# Designing an antibody against ribosomal protein uL22

The target is bacterial large ribosomal subunit protein uL22: MEVSATAKYVRMSPQRGRAIARELPGLEINQAMATLAFMPNRAAAEIAKVVKSAAANAEHNYALDRDALRIQSVVVNDGPALRRFRAKSRGRVGMYVKRSGHITVTVEDGMT

The starting binder is an antibody Fv: VH: EVQLVESGGGLVQPGGSLRLSCAASGLTVSKSIMRWVRQAPGKGLEWVSLITRTGYTNYADSVKGRFIISRHNSKNILYLQMNSLRAEDTAVYFCARFRRRSGLDVWGQGTAVTVSA VL: DIQLTQSPSFLSASVGDRVTITCRASQGIEKYLAWYQQKPGRAPKLLIYAASNLRSGVPSRFSGSGSGTVFTLTISSLQPEDFATYYCQQNYLARATFGQGTKLEIK

Predicted starting complex, target first:
């Protein structure tokens, strides 16, 4: 059985999120949380929240054993980007982009 | 041998309170998903409350806010605190161990609760 | 919550008969269905889990089938000890609701 949680419109780099996401499949929930806790960046923190939510959904809604859950997949998709402009030297306008992503974590019960 | 034994049932007036106990042997309450299920006289089975291994609790809508499931880990006892009792709470109350793949595979014998003026 | 409806609610049959009890769920529950037998004054007893798996110690005349929303319990040749009330329960959600029961009586 697979149980998912999604966070949409998360302010983070989707590219960095995907790099982190590749490391998580197959990990137990506690292993995944520990791995993410050692990463000092916003994408890891946001993914950790979604892992926690997926595990809670599995336990609370489906009565799955949290200790038997494993990460089945972590998918990070691009969300909307906001273009921002600010003044720069010599009368120029600089552009920067506030990126967002959509994080979906799927956990699975190993054996019944 | 795995065994659950309920106690604490009895006669109580509407608005009263009662605490049911479920003593376990051969299984560890704190490592199990535990349930309370009740059966009114002549009626079917109704789930009442659950507690998970992590301590998450949930309740049927008919008892939410009035009943509190809890456990004492070192005594290996499950509890159901029943407050603001109503006539419709009259039932035999069973404790049981839940496993998602098999359902309620261990049951106690039940303890009778009568709520009557 | 998922509603389970059993049919029939009451069944009269003779020793040696084949009987079938149906459980219908208000939404898909895959194979997460259990069947219980309860005799008067006793706690329910698990017979079948995951729709079709017979619990150890349960006679082979009991069988279960179905998936999704419709499930059946079949007793191939009734014995005197099989006269009881039977309940289905969905184990798909943590809030694991029961069917209303089917009382099986001797004719």
């Amino acid at each position: 059985m697979e149980v998912s949680a999604t966070a949409k419109y998360v302010r983070m780099s989707p590219q960095r999120g995907r790099a982190i996401a590749r490391e998580l499949p197959g990990l137990e929930i506690n292993q995944a949380m520990a791995t993410l806790a050692f990463m000092p960046n916003r994408a890891a923190a946001e993914i950790a929240k979604v892992v926690k939510s997926a595990a809670a959904n599995a336990e609370h809604n489906y009565a799955l054993d949290r200790d038997a859950l494993r990460i089945q997949s972590v998918v990070v998709n691009d969300g909307p980007a906001l273009r921002r402009f600010r003044a720069k030297s010599r009368g120029r306008v600089g552009m920067y982009v506030k990126r967002s992503g959509h994080i979906t974590v799927t956990v699975e019960d190993g054996m019944t | 041998e795995v065994q659950l034994v309920e106690s604490g049932g009895g006669l109580v007036q509407p608005g009263g309170s009662l605490r049911l106990s479920c003593a376990a042997s051969g299984l560890t309450v704190s490592k199990s998903i535990m349930r309370w299920v009740r059966q009114a006289p002549g009626k079917g089975l109704e789930w009442v409350s659950l507690i998970t291994r992590t301590g998450y609790t949930n309740y049927a809508d008919s008892v939410k806010g009035r009943f509190i499931i809890s456990r004492h880990n070192s005594k290996n006892i499950l509890y159901l605190q029943m407050n603001s009792l109503r006539a419709e709470d009259t039932a035999v109350y069973f404790c049981a161990r839940f496993r998602r793949r098999s359902g309620l595979d261990v049951w106690g014998q039940g303890t009778a609760v009568t709520v009557s003026a | 919550d998922i509603q389970l409806t059993q049919s029939p609610s009451f069944l009269s049959a003779s020793v040696g008969d084949r009987v079938t009890i149906t459980c219908r769920a208000s939404q898909g529950i895959e194979k997460y269905l259990a069947w219980y037998q309860q005799k008067p004054g006793r706690a329910p007893k698990l017979l079948i889990y995951a729709a079709s798996n017979l619990r150890s110690g349960v006679p082979s005349r009991f069988s279960g089938s179905g998936s999704g929303t419709v499930f059946t319990l079949t007793i191939s040749s009734l014995q005197p000890e099989d006269f009881a009330t039977y309940y289905c329960q969905q184990n798909y959600l943590a809030r694991a609701t029961f069917g209303q029961g089917t009382k099986l009586e001797i004719k």

The site spans target Glu59 to Asp67, two helical stretches joined by a loop, together with Met1. Binder residues are labelled heavy or light and numbered sequentially along each chain. Nothing here is measured: every structure and outcome is a prediction.

## 1. Heavy T52P

Heavy Thr52, in CDR-H2, hydrogen-bonds to target Glu59 and packs against it. For this binder, T52P is predicted to hinder binding severely. No reliable pose emerges. Proline restricts the backbone and lacks an amide hydrogen, so it may distort the loop.

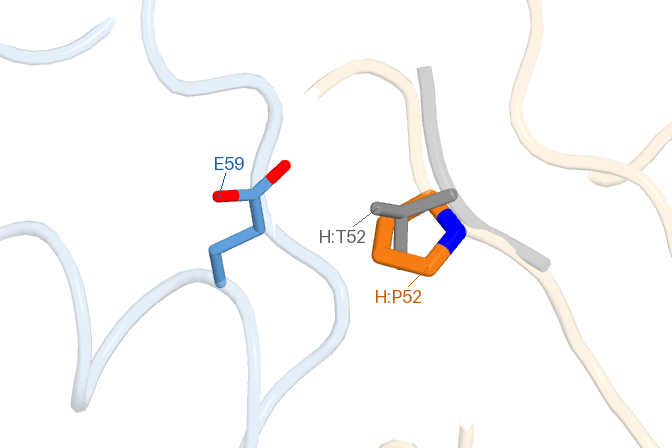
Heavy T52P beside target Glu59, with the old side chain gray, the new one orange and target residues blue. The close-ups each come from a single predicted structure, whose polar contacts are dashed; the discussion ignores those that don't recur across predictions.

## 2. Heavy R100Y + R101K

In CDR-H3, heavy Arg100 lies against target Met1 and Leu64 and hydrogen-bonds to the Tyr62 backbone, while heavy Arg101 grazes target Thr112. The binder bearing R100Y + R101K is predicted to underperform the best design so far.

Tyr100 keeps Leu64 and hydrogen-bonds to target Asp109, while Lys101 forms a salt bridge with Asp109 and touches Met111. These gains apparently fail to offset losing the Met1 and Tyr62 contacts and heavy Ile33's contact with target Ala63.

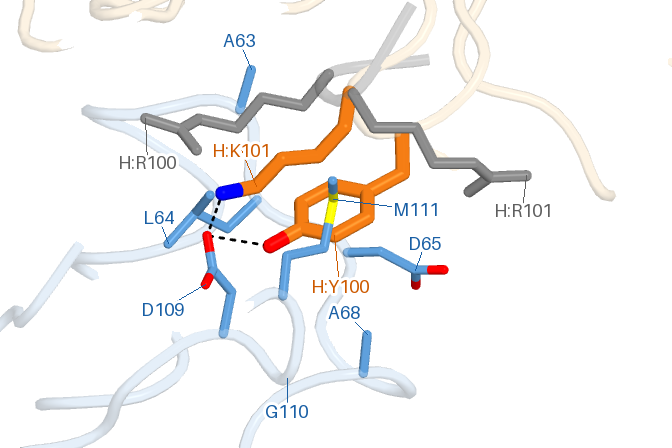
Heavy R100Y + R101K near target Leu64, Asp109 and Met111, with the old binder laid onto the new pose.

## 3. Heavy R53N + R101T

Heavy Arg53, in CDR-H2, forms salt bridges with target Asp65 and Asp67; heavy Arg101 is peripheral. Under R53N + R101T, predicted affinity hardly moves.

Asn53 hydrogen-bonds to both aspartates, suggesting that a neutral donor can serve here, and Thr101 stays peripheral. Heavy Thr54 gains target Arg66, while heavy Ile33 loses Ala63.

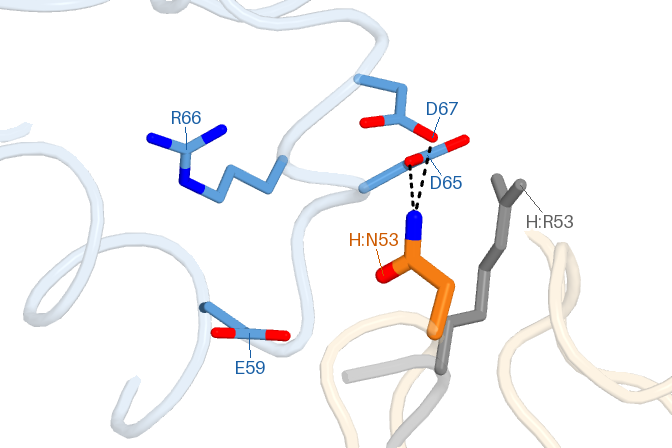
Heavy R53N beside target Asp65 and Asp67.

## 4. Heavy R53M + R100F

These mutations replace heavy Arg53, partner of the aspartates, and heavy Arg100, donor to the target Tyr62 backbone. With both in place, the modelled binding is weaker than that of the best design so far.

Met53 merely rests on Asp65, and Phe100 lies against Met1, Leu64 and Asp109. Losing polar bonds at both positions probably outweighs a new salt bridge from heavy Arg101 to Asp109.

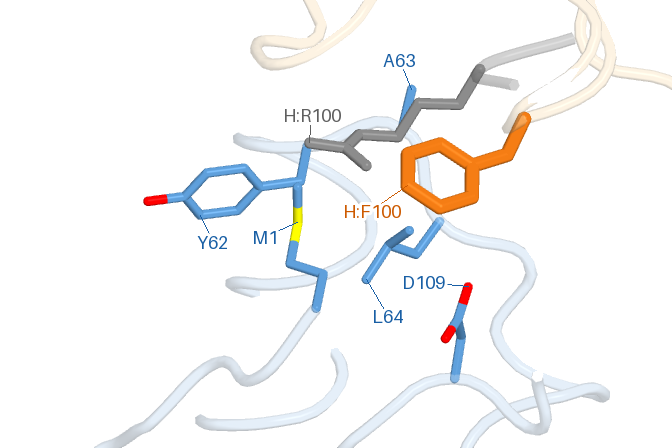
Heavy R100F among target Met1, Tyr62, Leu64 and Asp109.

## 5. Light L93F

Light Leu93, in CDR-L3, sits against target Tyr62. The prediction for L93F is essentially unaltered binding. Phenylalanine makes the same contact, so extra nonpolar bulk seems to add little.

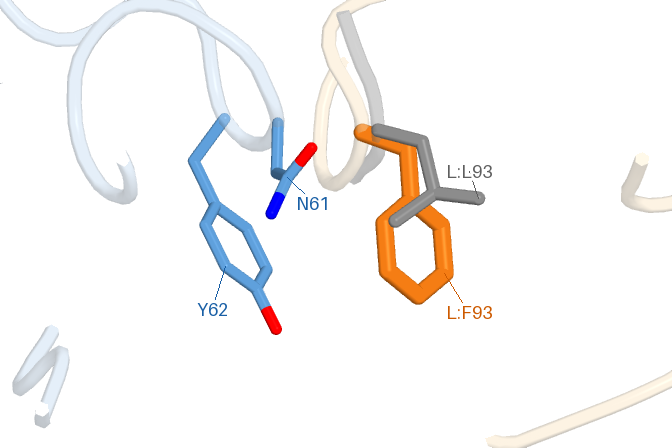
Light L93F beside target Asn61 and Tyr62.

## 6. Heavy R100L

This round changes only heavy Arg100, which touches target Met1, Leu64 and the Tyr62 backbone. For this binder, R100L is expected to hinder binding.

Leucine retains only Leu64, and heavy Ile33 and Phe98 both lose target Ala63. The cost may therefore include loosened packing nearby as well as the missing hydrogen bond.

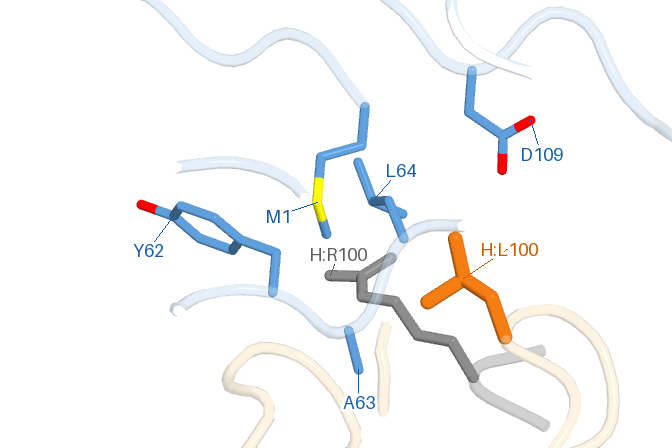
Heavy R100L near target Met1, Tyr62, Ala63 and Leu64.

## 7. Heavy S32N + R53K

Heavy Ser32, in CDR-H1, makes no stable target contact; heavy Arg53 pairs with Asp65 and Asp67. The binder bearing S32N + R53K is predicted to outperform the best design so far, and replaces it.

Lys53 keeps both salt bridges, and Asn32 remains out of contact. The contacts do not explain the gain, and neither mutation can be credited alone.

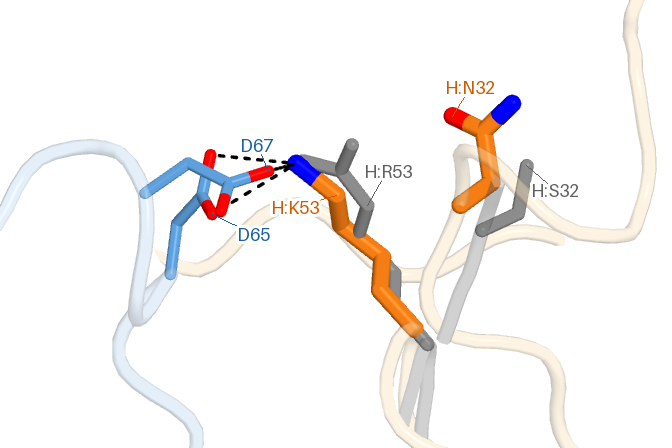
Heavy S32N + R53K with target Asp65 and Asp67.

## 8. Heavy Y56S

Heavy Tyr56, in CDR-H2, packs against target His60. Under Y56S, predicted affinity falls.

Serine touches Glu59 instead. Heavy Asn58 gains a hydrogen bond to the His60 backbone, but heavy Phe98 loses Ala63. A small side chain probably cannot replace the ring's broad contact with histidine.

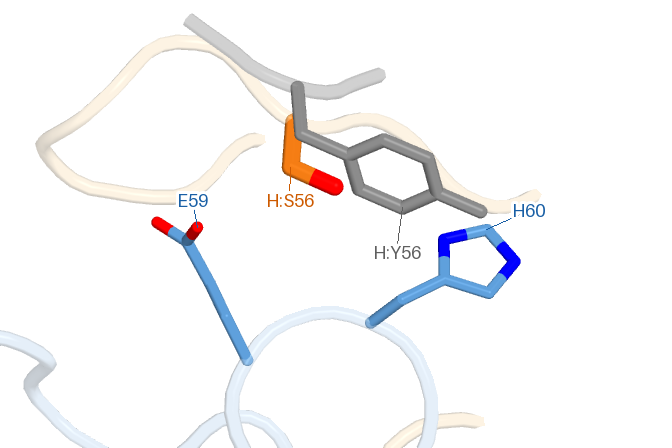
Heavy Y56S beside target Glu59 and His60.

## 9. Heavy R100V

Heavy Arg100 still reaches target Met1, Leu64 and the Tyr62 backbone. With R100V in place, the target is predicted to be engaged about as well as by the best design so far.

Valine touches Leu64 and Asp65, and heavy Arg101 gains a salt bridge to Asp109. Unlike leucine, valine leaves the Ala63 packing intact. Together these features may compensate for the lost hydrogen bond.

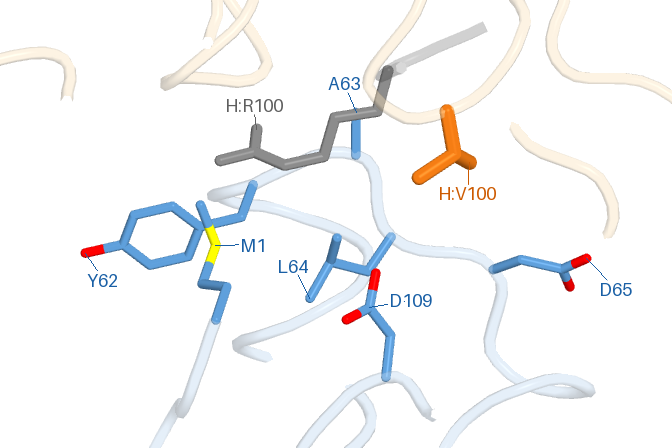
Heavy R100V near target Leu64, Asp65 and Asp109.

## 10. Heavy R100K

Lysine now replaces heavy Arg100 at its contacts with target Met1, Leu64 and Tyr62. The prediction for R100K is improved binding, and the mutation is carried forward.

Lysine preserves all three: its hydrocarbon stem suits nonpolar neighbours, and its amine can donate to a backbone carbonyl. The slimmer tip may fit better, though the contacts alone do not explain the advantage.

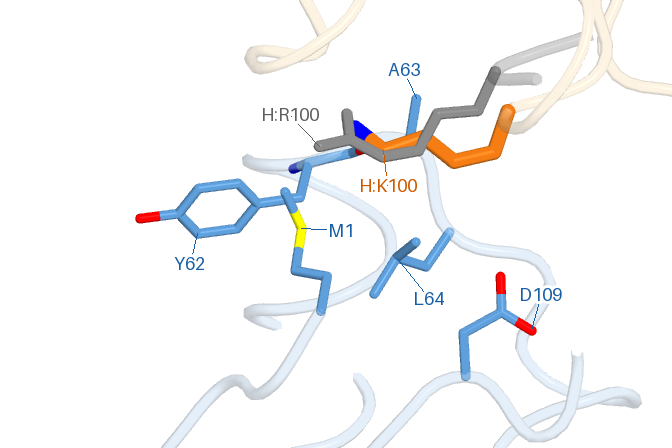
Heavy R100K among target Met1, Tyr62 and Leu64.

## 11. Heavy T52V + Y56F

Heavy Thr52 hydrogen-bonds to target Glu59, and heavy Tyr56 covers His60. For this binder, T52V + Y56F is predicted to be roughly neutral.

Both hydroxyls disappear, but Val52 still touches Glu59 and Phe56 still covers His60. Shape seems to matter most here, which supports a backbone explanation for the proline result.

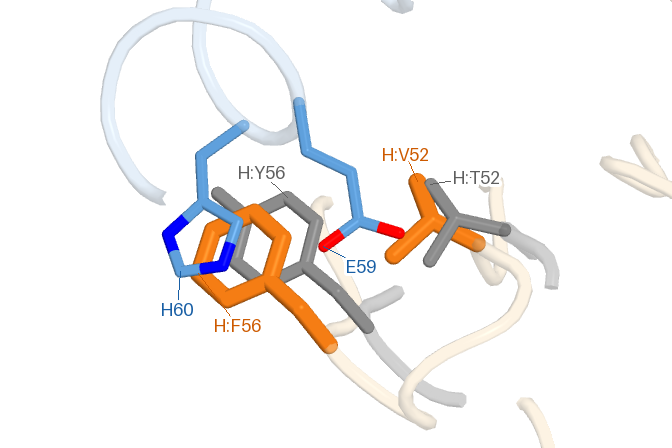
Heavy T52V + Y56F beside target Glu59 and His60.

## 12. Heavy T54S + light L93E

Heavy Thr54, in CDR-H2, hydrogen-bonds to target Glu59, while light Leu93 rests on Tyr62. The binder bearing both mutations is predicted to perform much like the best design so far.

Ser54 bonds to Glu59 through both side chain and backbone, while Glu93 only brushes Asn61 and Tyr62. Either both changes are tolerated or their effects cancel.

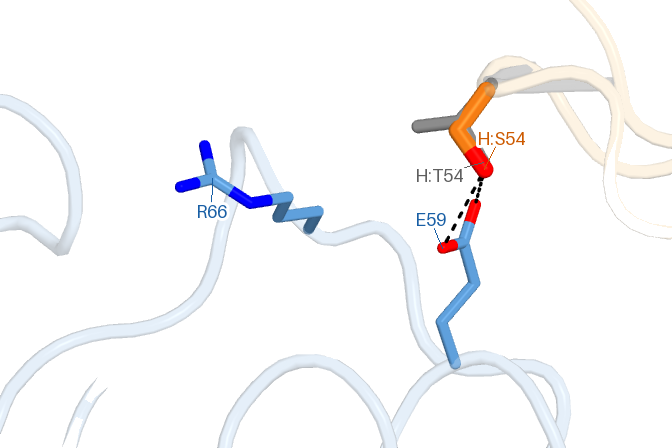
Heavy T54S near target Glu59 and Arg66.

## 13. Heavy T54V + light Y92N

Heavy Thr54 bonds to target Glu59, and light Tyr92, in CDR-L3, lies against Met1 and Tyr62. Under this pair of mutations, predicted affinity drops sharply.

No dependable pose is found. Removing the hydroxyl, the aromatic ring or both could be responsible.

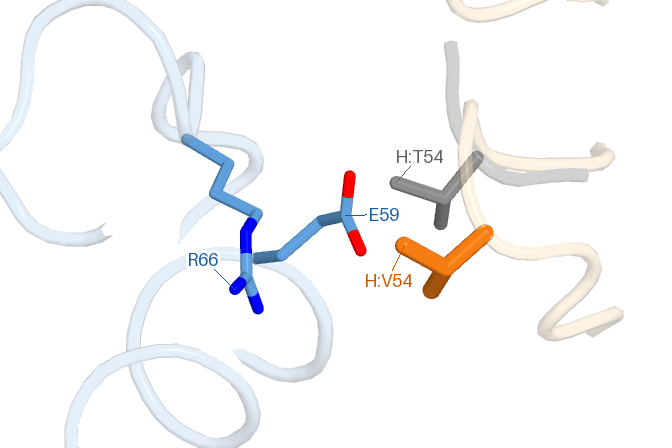
Heavy T54V near target Glu59 and Arg66.

## 14. Heavy I33Y + F98I

Heavy Ile33, in CDR-H1, now only skims target Ala63 and Leu64, while heavy Phe98, in CDR-H3, packs against Ala63. With I33Y + F98I in place, modelled binding roughly matches that of the best design so far.

Tyr33 hydrogen-bonds to Glu59 and the Arg66 backbone and touches Asp65. However, Ile98 makes no stable contact, heavy Lys53 loses its packing against Asp65, and light Ala94 loses Tyr62. Gains and losses appear to balance.

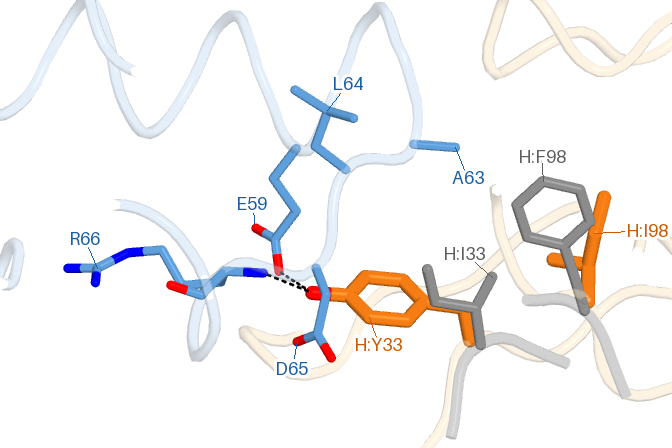
Heavy I33Y + F98I near target Glu59, Ala63, Asp65 and Arg66.

## 15. Light L93R + A96I

Light Leu93 touches target Tyr62, while light Ala96 has no lasting target contact. The prediction for L93R + A96I is improved binding, and both are kept.

Arg93 packs against Tyr62 and adds a hydrogen bond, a plausible source of the gain. Ile96 stays out of contact but could help shape the loop, so the credit remains with the pair.

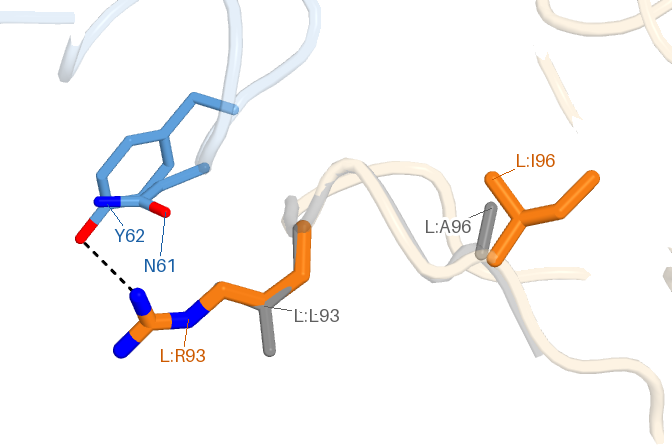
Light L93R + A96I with target Asn61 and Tyr62.

## The final design

The best design overall carries heavy S32N + R53K + R100K and light L93R + A96I: VH: EVQLVESGGGLVQPGGSLRLSCAASGLTVSKNIMRWVRQAPGKGLEWVSLITKTGYTNYADSVKGRFIISRHNSKNILYLQMNSLRAEDTAVYFCARFRKRSGLDVWGQGTAVTVSA VL: DIQLTQSPSFLSASVGDRVTITCRASQGIEKYLAWYQQKPGRAPKLLIYAASNLRSGVPSRFSGSGSGTVFTLTISSLQPEDFATYYCQQNYRARITFGQGTKLEIK

It is predicted to bind far better than the start, with a confidently modelled interface.

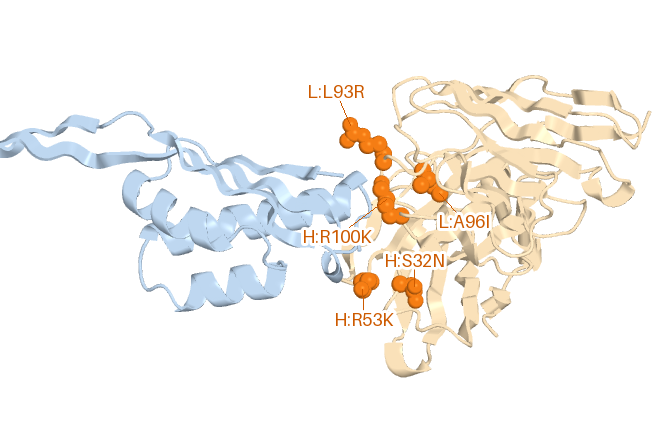
The final complex, with the target pale blue, the binder pale orange and side chains that differ from the start as orange spheres.

## What this target wants

On the site's acidic side, the predictions favor lysine or another hydrogen-bond donor at heavy 53, facing Asp65 and Asp67. Against Glu59, they favor threonine or serine at heavy 54 and threonine or valine at heavy 52. His60 suits an aromatic ring at heavy 56.

Around Met1, Tyr62 and Leu64, lysine is favored at heavy 100, combining packing with a backbone hydrogen bond. The favored design also sets light Tyr92 and Arg93 against Tyr62, the latter accompanied by light Ile96. Heavy Ile33 and Phe98 cover Ala63, and light Ala94, never varied, bonds backbone to backbone with Asn61.

The predictions argue against proline at heavy 52, serine at heavy 56, leucine at heavy 100, and heavy T54V combined with light Y92N. Aromatics at heavy 100 also look unpromising, though they appear only alongside other mutations.